# Tuning a nanobody against a RelE/StbE family toxin

The target was a type II toxin-antitoxin mRNA interferase of the RelE/StbE family, from Candidatus Uhrbacteria, and the binder was a 124-residue nanobody.

Target sequence, possibly a single domain: MYVIVPSKRFRRQVKQLRKADSKLLDQLNGAIETLRLGKTLPRQNNDHSLMGSMRKFRECHIAPDWLLIYRKDEKVLLLELTATGTHTKLFD

Starting nanobody: QVQLQESGGGLVQAGESLRLSCAASGGPLYGYLMGWFRQAPGKEREFVASISRNGGNTYAMDFVKGRFTISRDNSKNTLYLQMNSLKPEDTAVYYCAAVYFEDDSTDPSDFTYWGQGTQVTVSS

This is the structural model for those sequences.
Amino acid sequence: MYVIVPSKRFRRQVKQLRKADSKLLDQLNGAIETLRLGKTLPRQNNDHSLMGSMRKFRECHIAPDWLLIYRKDEKVLLLELTATGTHTKLFD
Amino acid sequence: QVQLQESGGGLVQAGESLRLSCAASGGPLYGYLMGWFRQAPGKEREFVASISRNGGNTYAMDFVKGRFTISRDNSKNTLYLQMNSLKPEDTAVYYCAAVYFEDDSTDPSDFTYWGQGTQVTVSS
């Protein structure tokens, strides 16, 4: 079991998502619960590490162009939720 | 999609206690701020109490403070309201409500999911 630590950025992005797309919100909730329980995400989520200076972060696909950026600290069992949104919003 | 169902309402005499439950289905509640609201006939829905995602922070309105205790059991996907020292003024339909990754709110317009309500009637 991981303790969830949402960033301020993540909270703001979820607040916008709550108003716009309830289906994506449900998918995000399911993926986060899987991660919180320490389980592996299905292959469809394409869960992988980011590159370079962001190597400690992971990204997964909640939908084809909707991402969750997160970090796990397995030593203290923390699940840090960094951001969620489209690729353009998160990286451009 | 999360769906909420309240239970445990009924008719009681002033000074007695009731425990309300709110069972969730369709998804886990862990990521949700949960709250209880109530609506008396002819009045607007009003905030009663809220509890944070992990249960660590609770808030209750002054008119129920010390009498009502909100709690949650995330493993059972359930929210509770223990109502002690009930008064006729507590007579209302009680609703549970949820909003994803919100820290604190007493505004019903911030809550996304709602139960259908359970009647609590307190006779003098």

Numbering is sequential along each chain and follows no antibody scheme. The site on the target combined helical residues between F10 and R36 with strand residues I4, P6 and L81. The nanobody met it through all three CDR loops and its first residue, Q1. Every structure and binding effect described here was computed, not measured.

Each trial made one mutation in the working design, the best sequence up to that point, and was judged against it.

## The rim of the site

Trial 1 made Y32Q in CDR1, where the tyrosine only grazed target N29. Engineered into the working design, the mutation was predicted to loosen binding greatly. No reliable complex emerged. So faint a contact did not explain the loss, though the ring may have supported the neighbouring loops.

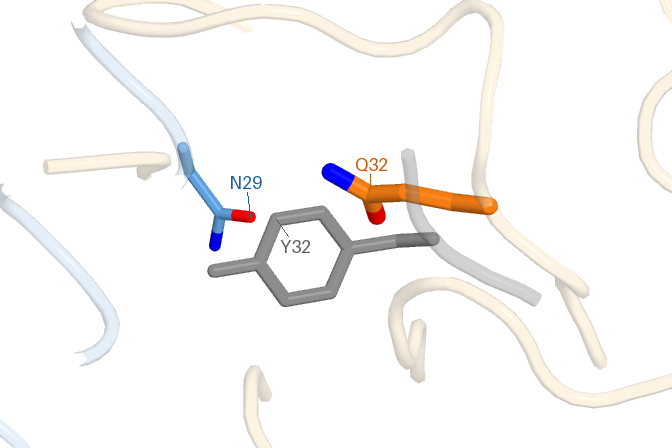
Y32Q near target N29, with the old side chain in gray, the new one in orange and target residues in blue. In every panel, a dashed line is a polar contact in that particular model; only those that persist from model to model count as bonds in the text.

Trial 2 made T112D in CDR3, at a threonine that brushed target R18. In its presence, modelled binding appeared much diminished, even though D112 formed a salt bridge with R18. The contacts left this unexplained. Binder E102 already paired with that arginine, so a second acid may have added more repulsion than attraction.

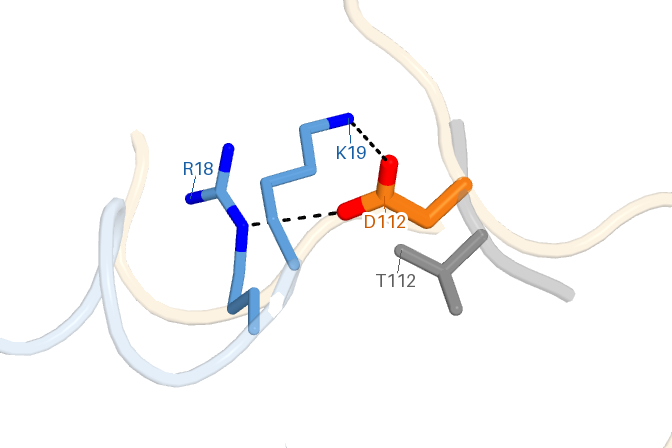
T112D beside target R18 and K19.

## CDR3 and the hydrophobic surface

Trial 3 made F101W. The phenylalanine packed against target I4, P6, F10 and L81, a nonpolar patch where strands met helix. For predicted binding, the mutation was very harmful. The variant could not be placed with confidence, perhaps because the larger indole did not fit the patch.

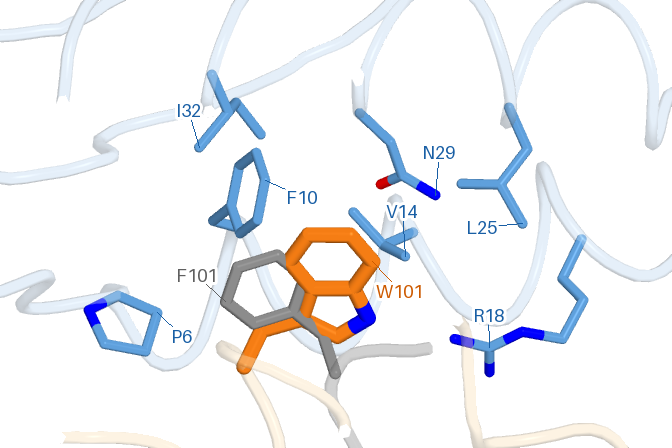
F101W among target P6, F10, V14, R18, L25, N29 and I32.

Trial 4 made Y100D. The tyrosine lay against target V14, R18, L25, L28 and N29, hydrogen bonding to N29 and, through its backbone, to R18. With aspartate there, the association was expected to weaken sharply, and no dependable pose was found. A short, charged side chain probably could not replace a broad ring among largely nonpolar neighbours.

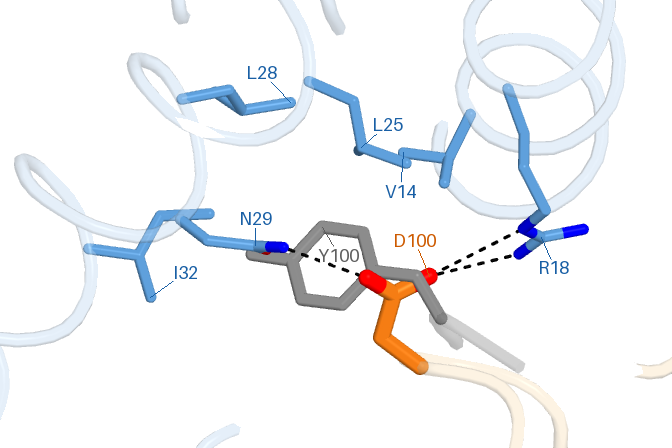
Y100D among target V14, R18, L25, L28, N29 and I32.

Trial 5 made F101L, again replacing the ring that rested on target I4, P6, F10 and L81. The mutation made the nanobody a far worse predicted binder, with no convincing complex. Leucine is hydrophobic too, so this result and the tryptophan one suggested that size and shape mattered as well.

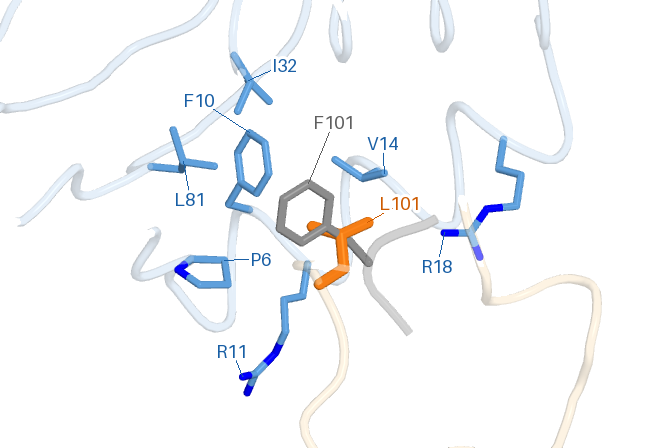
F101L among target P6, F10, R11, V14, R18, I32 and L81.

## CDR1 and CDR2 along the helix and strand

Trial 6 made P28T in CDR1. The proline packed against target N29 and E33, and its backbone hydrogen bonded to N29. Built into the working design, the mutation tightened predicted binding, and it was carried forward. T28 kept the hydrogen bond and the E33 contact but no longer packed against N29. Threonine may have let the loop settle more comfortably, or better suited this polar stretch of helix.

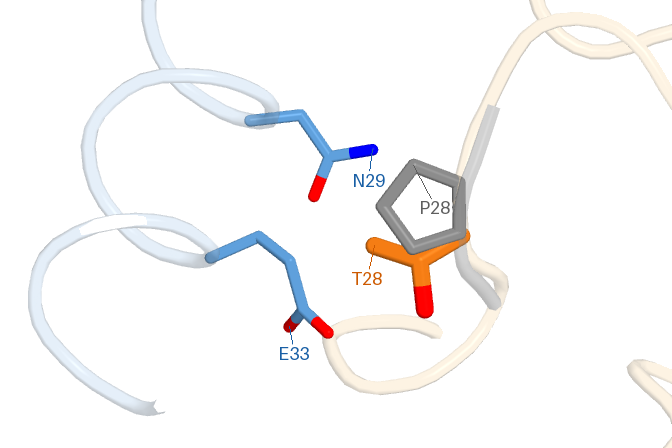
P28T beside target N29 and E33.

Trial 7 made R53K in CDR2. In the working design, the arginine hydrogen bonded to the backbone of target I4 and leaned on P6. With lysine present, computed binding appeared greatly reduced, and the pose became uncertain. Positive charge alone was apparently not enough, possibly because lysine lacks arginine's reach and flat guanidinium group.

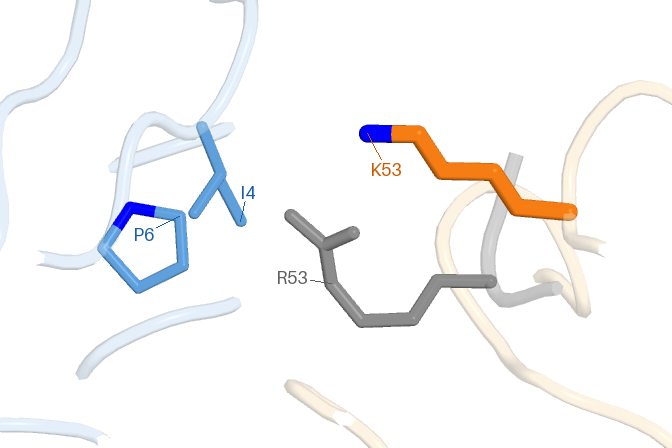
R53K beside target I4 and P6.

## The polar edges of CDR3

Trial 8 made D103K, reversing the charge of an aspartate that formed a salt bridge with target R11. For predicted binding, this was about neutral, and the working design kept D103. K103 made no lasting target contact, while binder R53 gained packing against target I4. The salt bridge may have been worth little, as is common for exposed ion pairs, or the new packing may have offset its loss.

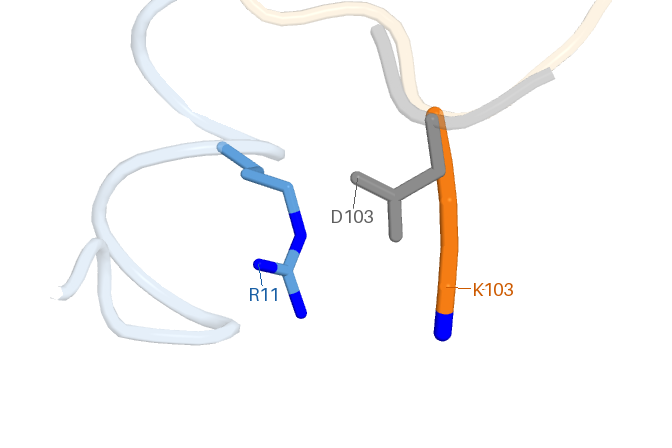
D103K near target R11.

Trial 9 made Y113N, at a tyrosine that hydrogen bonded to target D26. Once it was applied, binding was expected to strengthen, and N113 joined T28 in the working design. The asparagine had no persistent target contact, and binder Y30 lost its packing against target I4. These changes did not account for the gain, although removing a bulky ring might have eased the nanobody's approach.

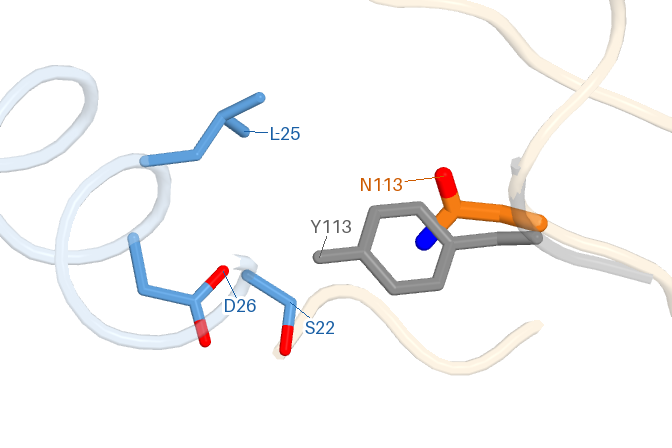
Y113N near target S22, L25 and D26.

## Loop backbones and their neighbouring rings

Trial 10 made V99P in CDR3, where the valine packed against target R18. The mutation left the nanobody binding far worse in the prediction, without a trustworthy pose. Proline restricts the backbone and removes an amide hydrogen, which could have displaced the adjacent Y100 and F101.

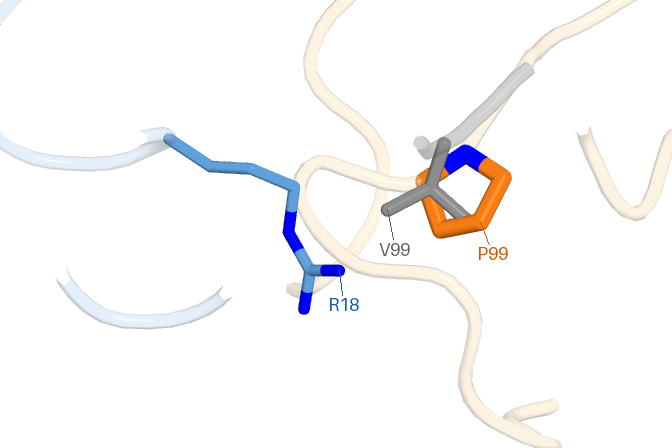
V99P near target R18, with the variant laid onto the earlier design's pose.

Trial 11 made F101S, at the ring covering target I4, P6, F10 and L81. Introduced into the working design, it loosened modelled binding severely, and no clear complex formed. A small polar side chain would presumably have left most of the nonpolar patch uncovered.

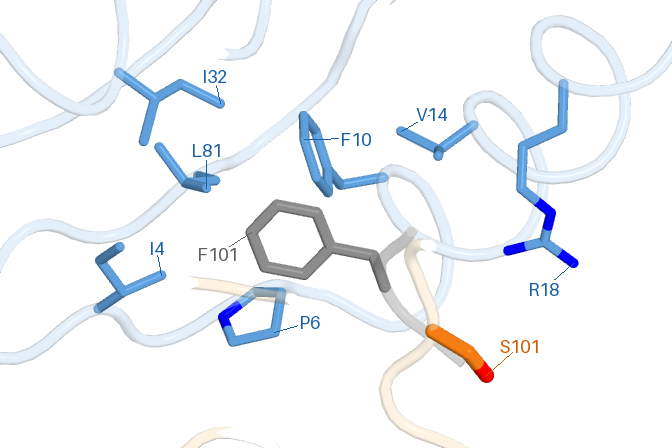
F101S among target I4, P6, F10, V14, R18, I32 and L81, overlaid on the earlier design's pose.

Trial 12 made G27E in CDR1, where the glycine made only glancing contact with target N29. In the presence of glutamate, predicted binding appeared much weaker, and the placement was unreliable. The loop may have needed glycine's flexibility, or the new acid may have been repelled by nearby target D26.

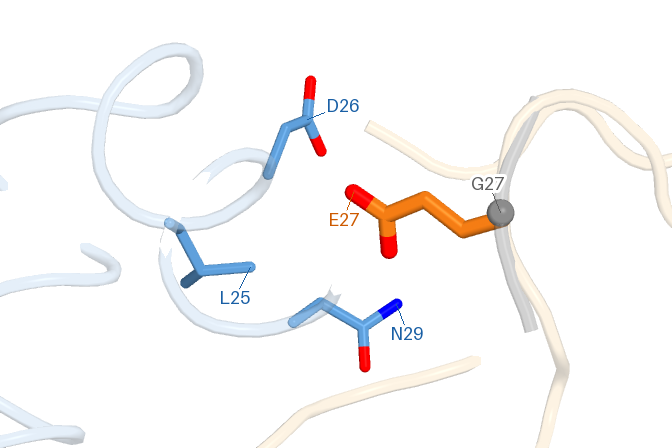
G27E near target L25, D26 and N29, overlaid on the earlier design's pose.

Trial 13 made Y30K in CDR1, at a tyrosine that now packed only against target R36. For computed binding, the mutation was highly damaging, leaving no credible pose. An aromatic ring can lie favorably along an arginine, whereas lysine would probably have set like charges side by side.

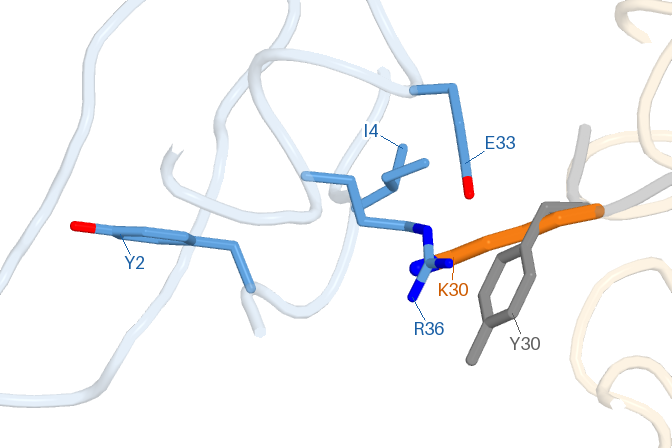
Y30K near target Y2, I4, E33 and R36, overlaid on the earlier design's pose.

## From the strand across to the helices

Trial 14 made R53P in CDR2. By this stage, the arginine's only steady contact was with target P6. With proline in place, binding was expected to weaken greatly, and the complex could not be modelled confidently. As with lysine, losing arginine's long, flat-tipped side chain may have been responsible, and proline could also have distorted the loop.

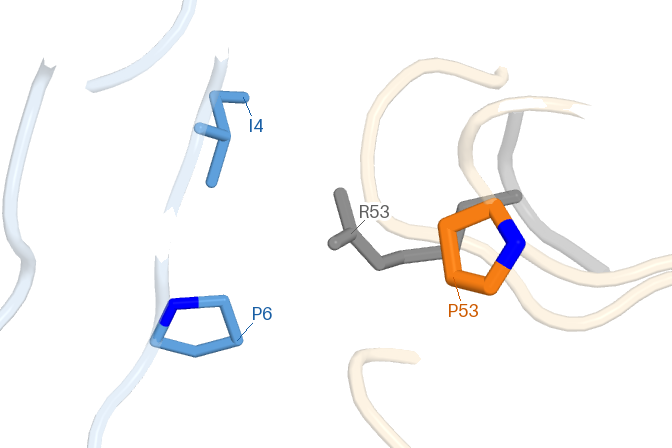
R53P beside target I4 and P6.

Trial 15 made Y100D in the current working design. The tyrosine had the same target contacts as before, with V14, R18, L25, L28 and N29, plus a hydrogen bond to the N29 backbone. The mutation again made the nanobody a much poorer predicted binder with no settled pose. Even with R18 nearby, a negative charge seemed unable to make up for the lost ring.

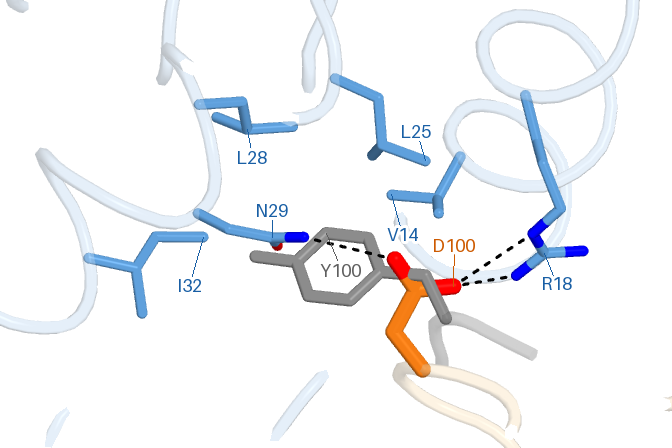
Y100D among target V14, R18, L25, L28, N29 and I32.

Trial 16 made F101T, at the phenylalanine seated on target I4, P6, F10 and L81. Placed in the working design, it loosened predicted binding drastically and gave no secure placement. Threonine has a methyl group that serine lacks, but it was probably still too small and polar. Larger, aliphatic and polar replacements had all fared badly, pointing to a close fit for the phenyl ring.

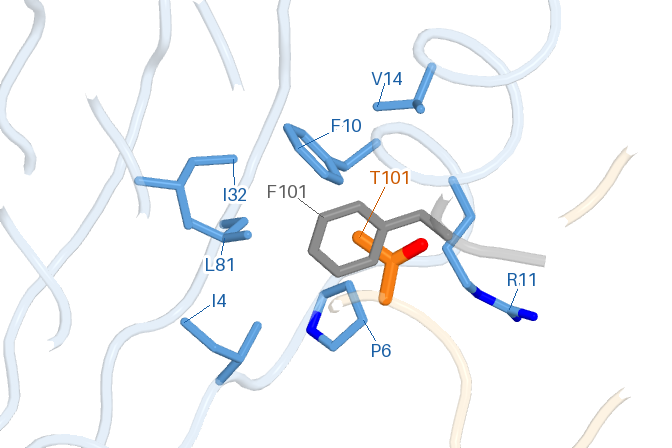
F101T among target I4, P6, F10, R11, V14, I32 and L81.

## What the target wants from a binder

The best design was P28T+Y113N. It was predicted to bind better than the starting nanobody, and its interface was modelled with confidence.

Final nanobody: QVQLQESGGGLVQAGESLRLSCAASGGTLYGYLMGWFRQAPGKEREFVASISRNGGNTYAMDFVKGRFTISRDNSKNTLYLQMNSLKPEDTAVYYCAAVYFEDDSTDPSDFTNWGQGTQVTVSS

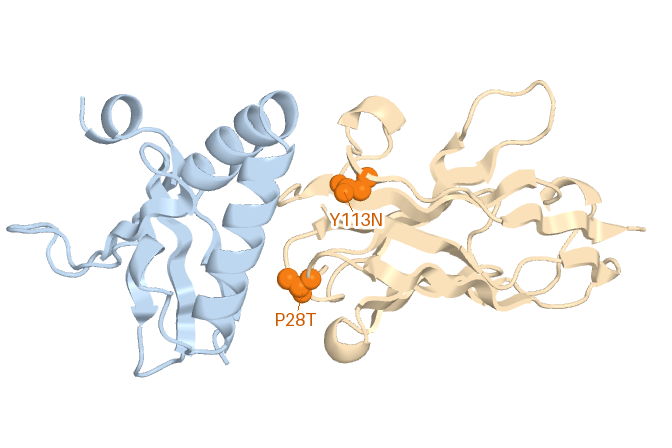
The final complex, with the target in pale blue, the binder in pale orange and the side chains that differ from the start as orange spheres.

The predictions favored an aromatic pair in CDR3 as the core of the interface. Binder Y100 supplied packing and hydrogen bonds along the target's helices, while F101 covered target I4, P6, F10 and L81. Around them, the models preferred binder V99 against target R18, Y30 against target R36 and R53 against target P6. Binder G27 and Y32 were also best kept, despite their faint contacts.

At the edges, the predictions favored threonine over proline at binder position 28 and asparagine over tyrosine at 113. The salt bridge from binder D103 to target R11 appeared dispensable. Binder E102 paired with target R18, and binder Q1 bonded to target S22 and D26, but neither was varied.

The predictions argued against resizing F101, putting proline at 99 or 53, using lysine at 30 or 53, and adding acids at 27, 100 or 112. Extra polar contacts were a poor guide here: a variant that gained a salt bridge fared far worse, while one that gave up a hydrogen bond was predicted to bind better.